Biochemist: One target phenylalanine draws a whole cluster of binder side chains around it. The target is a transglycosylase SLT domain-containing protein from Pseudoalteromonas, possibly just one domain of it: MKMLIHILLLKLSFSSVANDQVLKFVEDNCSTNSVDTLLVVKIITHESKAYYKGKPQPWPWTLNVNGKGYWFDSYQEALIKANSALKNKVSKLGIGLGQIEWKFHKHRFDGGLAQALKPKENIKVVCSILNEGRKAGIENSFELAAYYHRPIRDQIAFDYAEKVFK

The binder is a nanobody, numbered sequentially rather than by an antibody scheme: QVQLVESGGGLVQPGGSLRLSCAASGFTFGSVIMGWYRQAPGKQRELVARFDSGGSTNYADSVKGRFTISGDNAKNTVYLQMNSLKPEDTAVYYCNALLPPRSSSGDAADYWGQGTQVTVSS

Predicted structure:
Amino acid sequence: MKMLIHILLLKLSFSSVANDQVLKFVEDNCSTNSVDTLLVVKIITHESKAYYKGKPQPWPWTLNVNGKGYWFDSYQEALIKANSALKNKVSKLGIGLGQIEWKFHKHRFDGGLAQALKPKENIKVVCSILNEGRKAGIENSFELAAYYHRPIRDQIAFDYAEKVFK
Amino acid sequence: QVQLVESGGGLVQPGGSLRLSCAASGFTFGSVIMGWYRQAPGKQRELVARFDSGGSTNYADSVKGRFTISGDNAKNTVYLQMNSLKPEDTAVYYCNALLPPRSSSGDAADYWGQGTQVTVSS
């Protein structure tokens, strides 16, 4: 009984520590006051969702390759897969915590895929994208989540925002 | 709703110049990739000039050195400066707006203007 409780607490502590690192990077790297860090956490949780005990968690080593999700144990494994996907000229490549679409946003990463997969650098770009929405006059977090998905205020964007806030 | 309105077309002699404008509304400027296409009678619509996602410009080989695409963020407007016009440039010119997804879960969206006629005739 004691051993099972300690093992469970260690697993929860490890998962909590991983989440705290991501949350800390969000706090440290969304340096503008215009973007709510809770919104960023909700977006990266929804986009990169790795399930642990039936609960979605943000996961930095996440790729989407042509609609198929991949969750890796390490940065290097994810980077190898991402480079292979780019070499094979796949049409959709979602990178890391924010699942940033490589084809349209690669110009945001001077250091290429290696930079984009680093959790700090990925979060910086998620926050930059949301700040662009704030500068465009989008004030509330629900609409800013919709903006993150697509630049048009339609039911597709609002359906996404509902999932982010679910 | 997204709207694109082209203007600046007309009749011009060979060697002349025209400046096309596209007024865009209904989306956040700066997150949209703008371009110009054209369609001559009986032909398929073809690329003339467009920005890429990083803001660099791309031109069809047939217009390089003669045409220049530019944008004005303050007016939500994209321009096509057409110099040294040739009869082969005669077409309806269309403004295009590509709205890229930000996450891989989204889809791109395309929007087109109604077109403006350019006629180059001696």
């Amino acid at each position: 009984m004691k051993m099972l409780i300690h093992i469970l607490l260690l697993k929860l502590s490890f998962s909590s520590v991983a989440n705290d690192q991501v949350l800390k990077f969000v706090e440290d790297n969304c340096s503008t006051n215009s973007v709510d860090t809770l919104l960023v956490v909700k977006i990266i949780t929804h986009e990169s969702k790795a399930y642990y005990k039936g609960k979605p968690q943000p996961w930095p080593w996440t790729l989407n390759v042509n609609g198929k999700g991949y969750w890796f144990d390490s940065y290097q494994e994810a980077l190898i897969k991402a480079n292979s996907a780019l070499k094979n000229k796949v049409s959709k490549l979602g990178i890391g915590l924010g699942q940033i679409e490589w084809k349209f946003h690669k110009h945001r990463f001077d250091g290429g895929l290696a930079q984009a997969l680093k959790p700090k650098e990925n979060i910086k770009v998620v926050c930059s994208i949301l700040n662009e929405g704030r500068k465009a006059g989008i004030e509330n977090s629900f609409e800013l989540a919709a903006y993150y998905h697509r630049p048009i205020r339609d039911q597709i964007a609002f359906d996404y925002a509902e999932k982010v806030f679910k | 709703q997204v709207q694109l309105v082209e203007s600046g077309g007309g009749l011009v002699q060979p060697g002349g110049s025209l400046r096309l404008s596209c007024a865009a509304s209904g989306f956040t400027f700066g997150s949209v990739i703008m371009g110009w296409y054209r369609q001559a009678p009986g032909k398929q619509r073809e690329l003339v000039a467009r920005f890429d996602s990083g803001g660099s410009t791309n031109y069809a080989d047939s217009v390089k050195g003669r045409f220049t695409i530019s944008g004005d963020n303050a007016k939500n407007t994209v321009y096509l400066q057409m110099n040294s016009l040739k009869p082969e440039d005669t077409a309806v010119y269309y403004c295009n707006a590509l709205l890229p997804p930000r996450s891989s879960s989204g889809d791109a969206a395309d929007y087109w203007g109604q077109g403006t006629q350019v006629t180059v005739s001696s």

How do they meet?

Structural biologist: Every structure and binding outcome here comes from computation, not experiment. That phenylalanine is target F104, contacted by binder I33, S53, L98, P100 and P101. CDR3 also runs along target Q99 and E101, making backbone hydrogen bonds.

Biochemist: What does the first trial, A109V in CDR3, do?

Structural biologist: Predicted binding is improved. The alanine only grazes target R150 and I152, whereas valine packs against target P151 and I152, probably because its extra methyl groups reach that nonpolar patch. This becomes the running best.

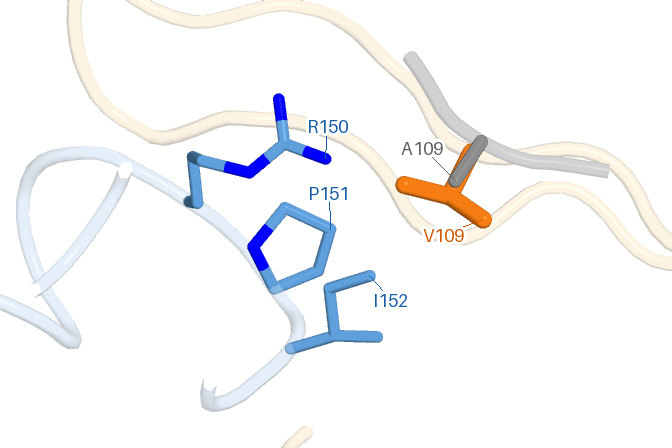
A109V beside target R150, P151 and I152, with the old side chain gray, the new one orange and target residues blue. Each close-up shows one of several predicted models, with close polar atoms joined by dashes; the description keeps to bonds found in a majority of the models.

Biochemist: What about S53R in CDR2 with L99D in CDR3?

Structural biologist: The modelled interface deteriorates, so both are dropped. R53 keeps contact with target F104 and reaches H107, but loses serine's hydrogen bond to the F104 backbone and brings positive charge near target R108. D99 gains a salt bridge to target R150, while binder R102 loses its bond to that residue's backbone. The losses and repulsion may outweigh the new bridge.

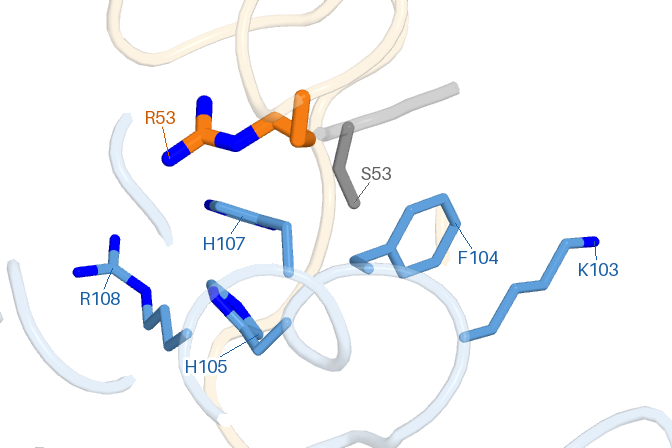
S53R near target F104, H107 and R108.

Biochemist: And L98Y with S105A, both in CDR3?

Structural biologist: The calculation strongly disfavors them and finds no reliable pose. In the running best, which stands, L98 rests on target F104 and S105 hydrogen-bonds to target E47 and H149. Tyrosine may crowd the first site, and alanine lacks the hydroxyl for the second.

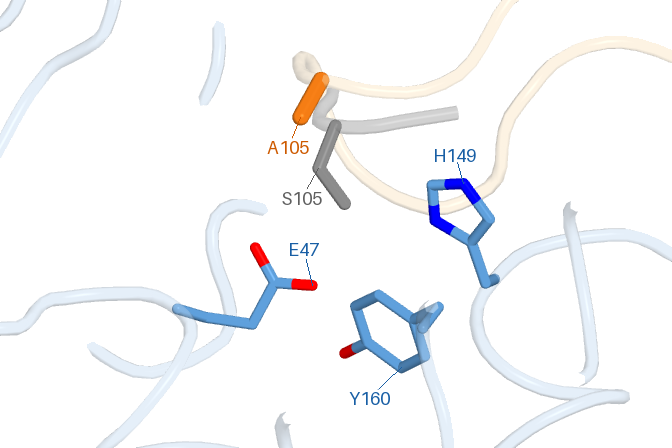
S105A near target E47, H149 and Y160.

Biochemist: How do P101K and G106R fare in the same loop?

Structural biologist: They are predicted to be very damaging, and are discarded with the binder's placement uncertain. P101 normally lies against target F104 and bonds through its backbone to H105, while the G106 backbone bonds to target K92. Proline's rigidity and glycine's flexibility may both help shape the loop.

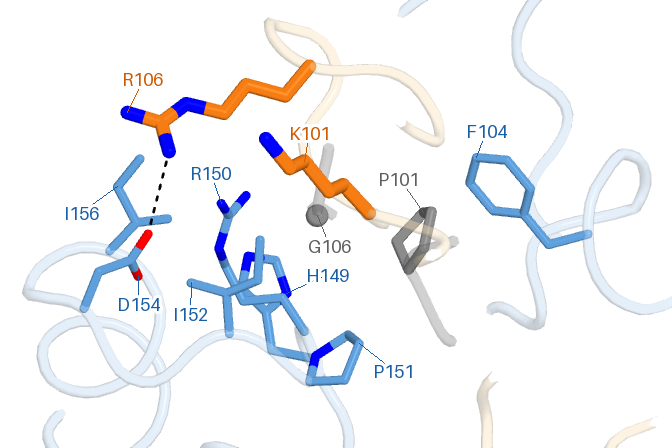
P101K and G106R, with target F104, H149 and R150.

Biochemist: What happens with A108V in CDR3?

Structural biologist: Predicted binding is essentially unchanged. Either side chain touches target F104, and the added bulk finds no new partner. The running best keeps alanine.

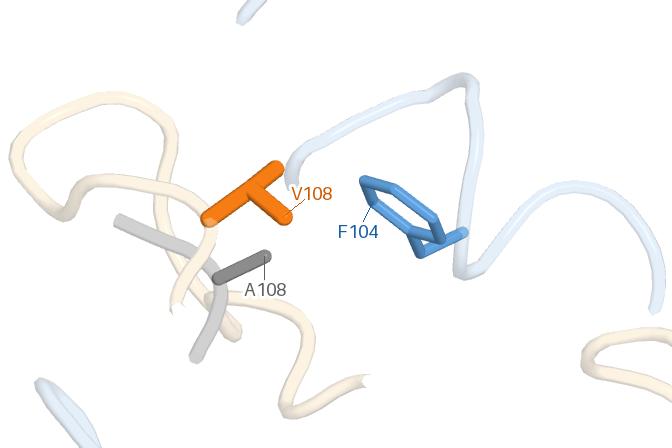
A108V beside target F104.

Biochemist: What comes of R102F with S104A, in the middle of CDR3?

Structural biologist: The modelled interface improves, and both are carried forward. F102 gives up arginine's hydrogen bonds to the backbone of target Y147 and R150, but stays against I129, Y147 and Y148 and adds H105. A104 retains the backbone bonds to target K92 and Q99 and picks up N64. Neither original side chain seems essential, though the credit can't be divided.

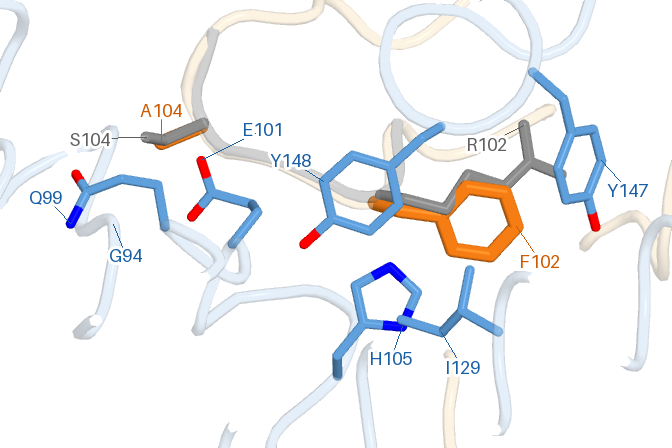
R102F and S104A among target Q99, H105, I129, Y147 and Y148.

Biochemist: Suppose A104S restores the serine, together with D107E in CDR3?

Structural biologist: That is predicted to be tolerated, without a gain, so the running best stays. S104 adds a hydrogen bond to target Q99, but the longer E107 loses aspartate's salt bridge to target K92. The effects may cancel, or both may be small.

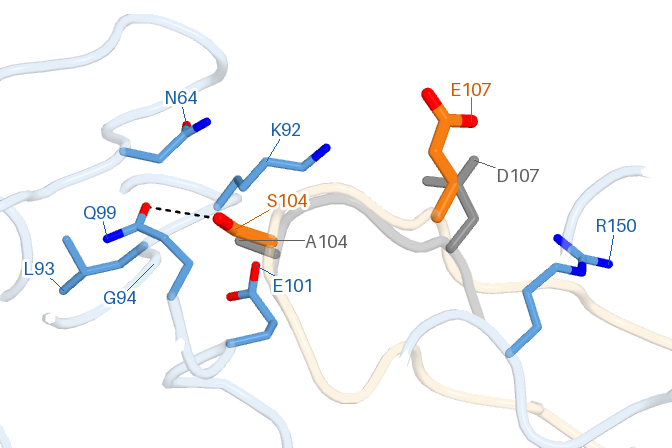
A104S and D107E near target N64, K92 and Q99.

Biochemist: What about F29W in CDR1 with S103L in CDR3?

Structural biologist: Predicted binding is sharply reduced, no dependable pose emerges, and neither edit is kept. F29 had been lying against target I138, Y147 and P151 through R153, where tryptophan may fit poorly. Leucine cannot reproduce the hydrogen bond from S103 to target E47.

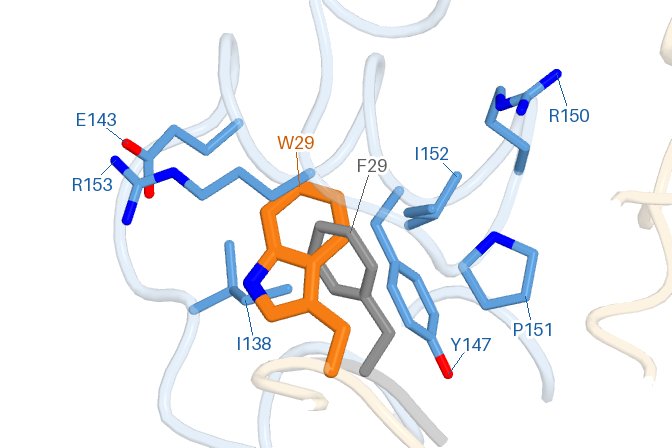
F29W near target I138, Y147, P151 and R153.

Biochemist: And G54A in CDR2 with F102L and S105N?

Structural biologist: The set is heavily disfavored by the calculation, which cannot settle on a complex, so it is dropped. G54 hardly meets target H107, whereas F102 sits among target H105, I129, Y147 and Y148. Asparagine is polar but may misplace the bonds S105 makes to target E47 and H149. No single edit can be blamed.

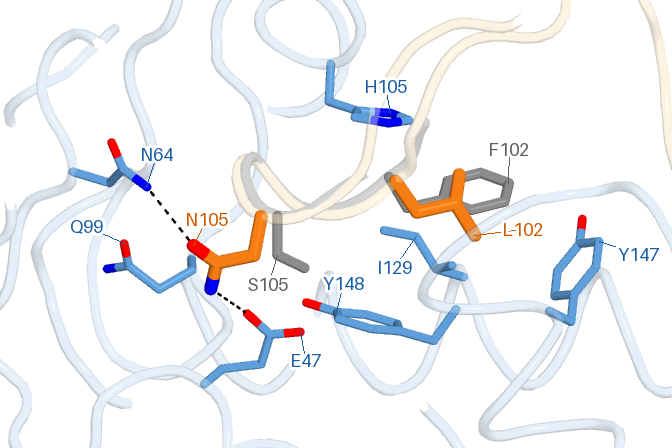
F102L and S105N, with target E47, I129, Y147 and Y148.

Biochemist: How does CDR3 take A104Y, S105Q and V109D?

Structural biologist: The modelled interface deteriorates badly, leaving the running best in place. Y104 adds hydrogen bonds to target N64 and the G67 backbone, and D109 forms a salt bridge with target R150, which V109 only brushes in the running best. But Q105 merely touches target E47, with both of serine's hydrogen bonds gone, and binder F29 leaves target I138, Y147 and P151. The new polar contacts apparently don't compensate.

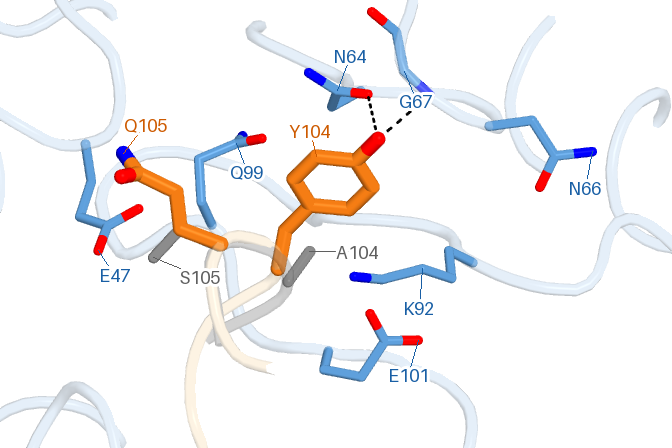
A104Y and S105Q near target E47, N64, G67 and K92.

Biochemist: What do T28F and V32A do in CDR1?

Structural biologist: Predicted binding is greatly improved, giving a new running best. T28 touched only target R153. F28 spreads over target I138, Y147, P151, I152 and R153, and forms a backbone hydrogen bond with P151, largely displacing binder F29. Binder F27 now reaches target I152, and S31 hydrogen-bonds to target Y147. Position 32 has no stable contact either way. The ring's fit on this mostly nonpolar surface is a plausible cause, but V32A could help the loop rearrange.

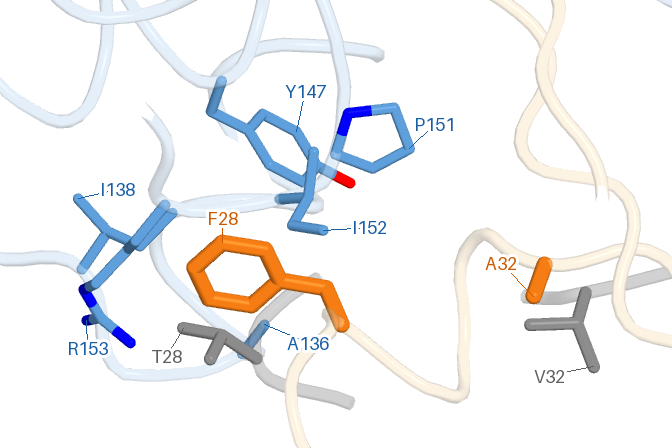
T28F and V32A, with target I138, Y147, P151, I152 and R153.

Biochemist: What about S53L with F102E?

Structural biologist: The pair is predicted to be severely damaging and is rejected, with no trustworthy pose. Leucine removes the hydroxyl that bonds to the target F104 backbone. Glutamate would put a charge beside target I129, Y147 and Y148, where shedding its water may be costly.

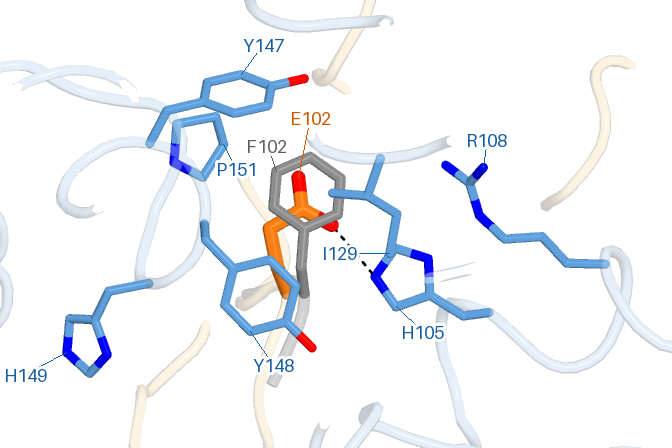
F102E near target H105, I129, Y147 and Y148.

Biochemist: And G26K alone, in CDR1?

Structural biologist: Predicted binding is much reduced, so glycine stays. G26 only skims target I152, and lysine finds no lasting partner. Yet binder F27 loses target I152, and F28 loses target I138 and Y147. Glycine may permit a backbone shape that positions those rings.

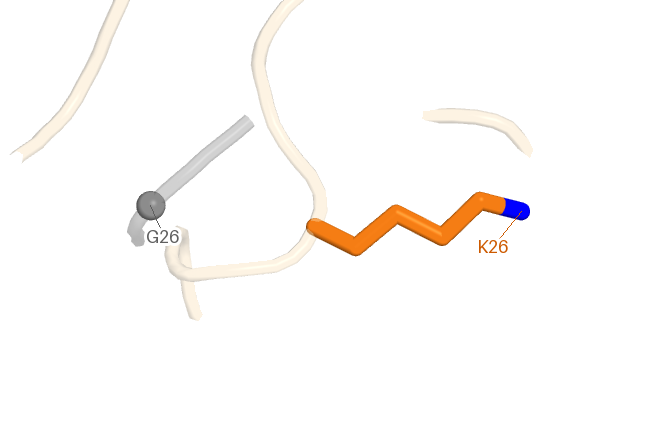
G26K, with the old binder laid onto the new pose and no target residue close enough to draw.

Biochemist: How do L99W and F102D turn out?

Structural biologist: The calculation disfavors them by a wide margin, yielding no convincing arrangement, and they are set aside. Tryptophan may be too large where L99 meets target P151 and I152. Aspartate, like glutamate, would bring negative charge into the largely nonpolar surroundings of F102.

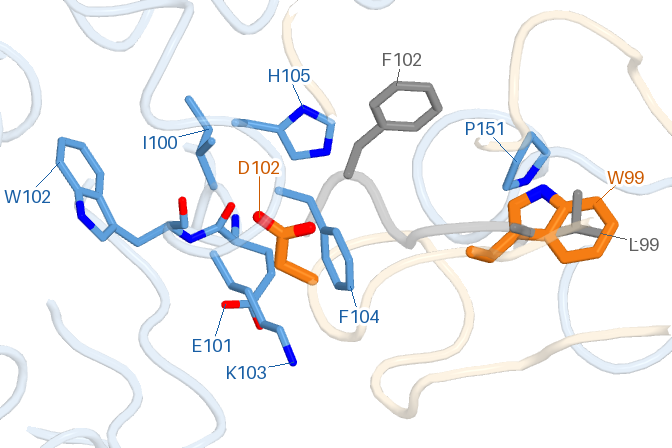
F102D and L99W laid onto the earlier design's pose, with target E101, F104, H105 and P151.

Biochemist: What about G54D, L99R and S105R?

Structural biologist: Predicted binding is drastically reduced and the pose is unresolved, so none is retained. G54 has little contact to lose. Arginine at 99 would put charge against target P151 and I152, and at 105 it may be too long for serine's place by target E47 and H149.

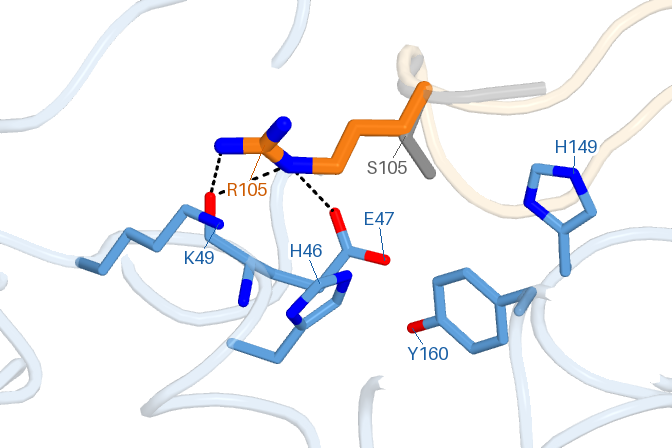
S105R near target E47, K49 and H149.

Biochemist: And D52T in CDR2, with F102S and Y111F in CDR3?

Structural biologist: They are predicted to be advantageous and join the running best. S102 gives up the ring's contacts with target H105 and Y147, but keeps the backbone bond to E101 and adds hydrogen bonds to the Y148 backbone. Position 52 makes no consistent contact before or after, and either ring at 111 rests on target I152. Binder I33 also gains contact with target F104, and S103 with target Q99. Position 102 apparently needs no ring, although no edit is isolated here.

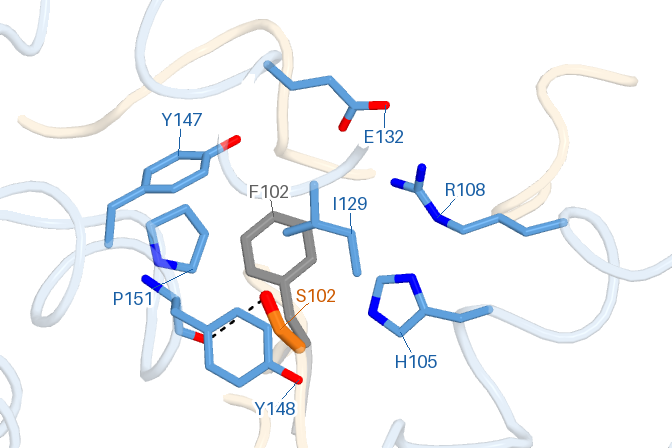
F102S near target I129, Y147 and Y148.

Biochemist: Which design is best overall?

Structural biologist: That one, with a confidently modelled interface and predicted binding greatly improved over the start. It carries T28F, V32A, D52T, R102S, S104A, A109V and Y111F: QVQLVESGGGLVQPGGSLRLSCAASGFFFGSAIMGWYRQAPGKQRELVARFTSGGSTNYADSVKGRFTISGDNAKNTVYLQMNSLKPEDTAVYYCNALLPPSSASGDAVDFWGQGTQVTVSS

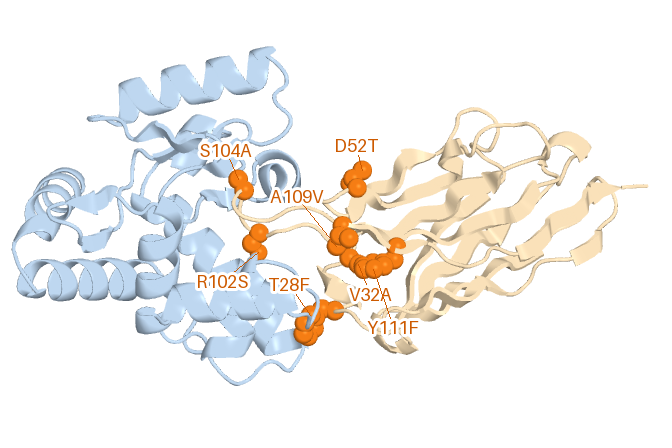
The final complex, with the target pale blue, the binder pale orange and side chains that differ from the start as orange spheres.

Biochemist: So what does this target want from a binder?

Structural biologist: The predictions favor nonpolar cover on two patches. Binder I33, L98, P100, P101 and A108 surround target F104, with S53 bonding to its backbone. Binder F27, F28, L99 and F111 cover the region around target P151 and I152, with G26 apparently supporting CDR1. Valine is favored over alanine at 109, though its contact fades in later models.

CDR3 also supplies backbone bonds to target K92, Q99, E101 and Y148. The calculation favors serines at binder 103 and 105 for target E47, and accepts alanine or serine at 104. Position 102 accommodates arginine, phenylalanine or serine, so its backbone bond may matter more than its size.

The changes to avoid are lysine at 26 and, more tentatively because they come with other edits, replacing S53, L99, S103 or S105, or putting an acid or leucine at 102. An added salt bridge to target R150 does not rescue either design that makes one.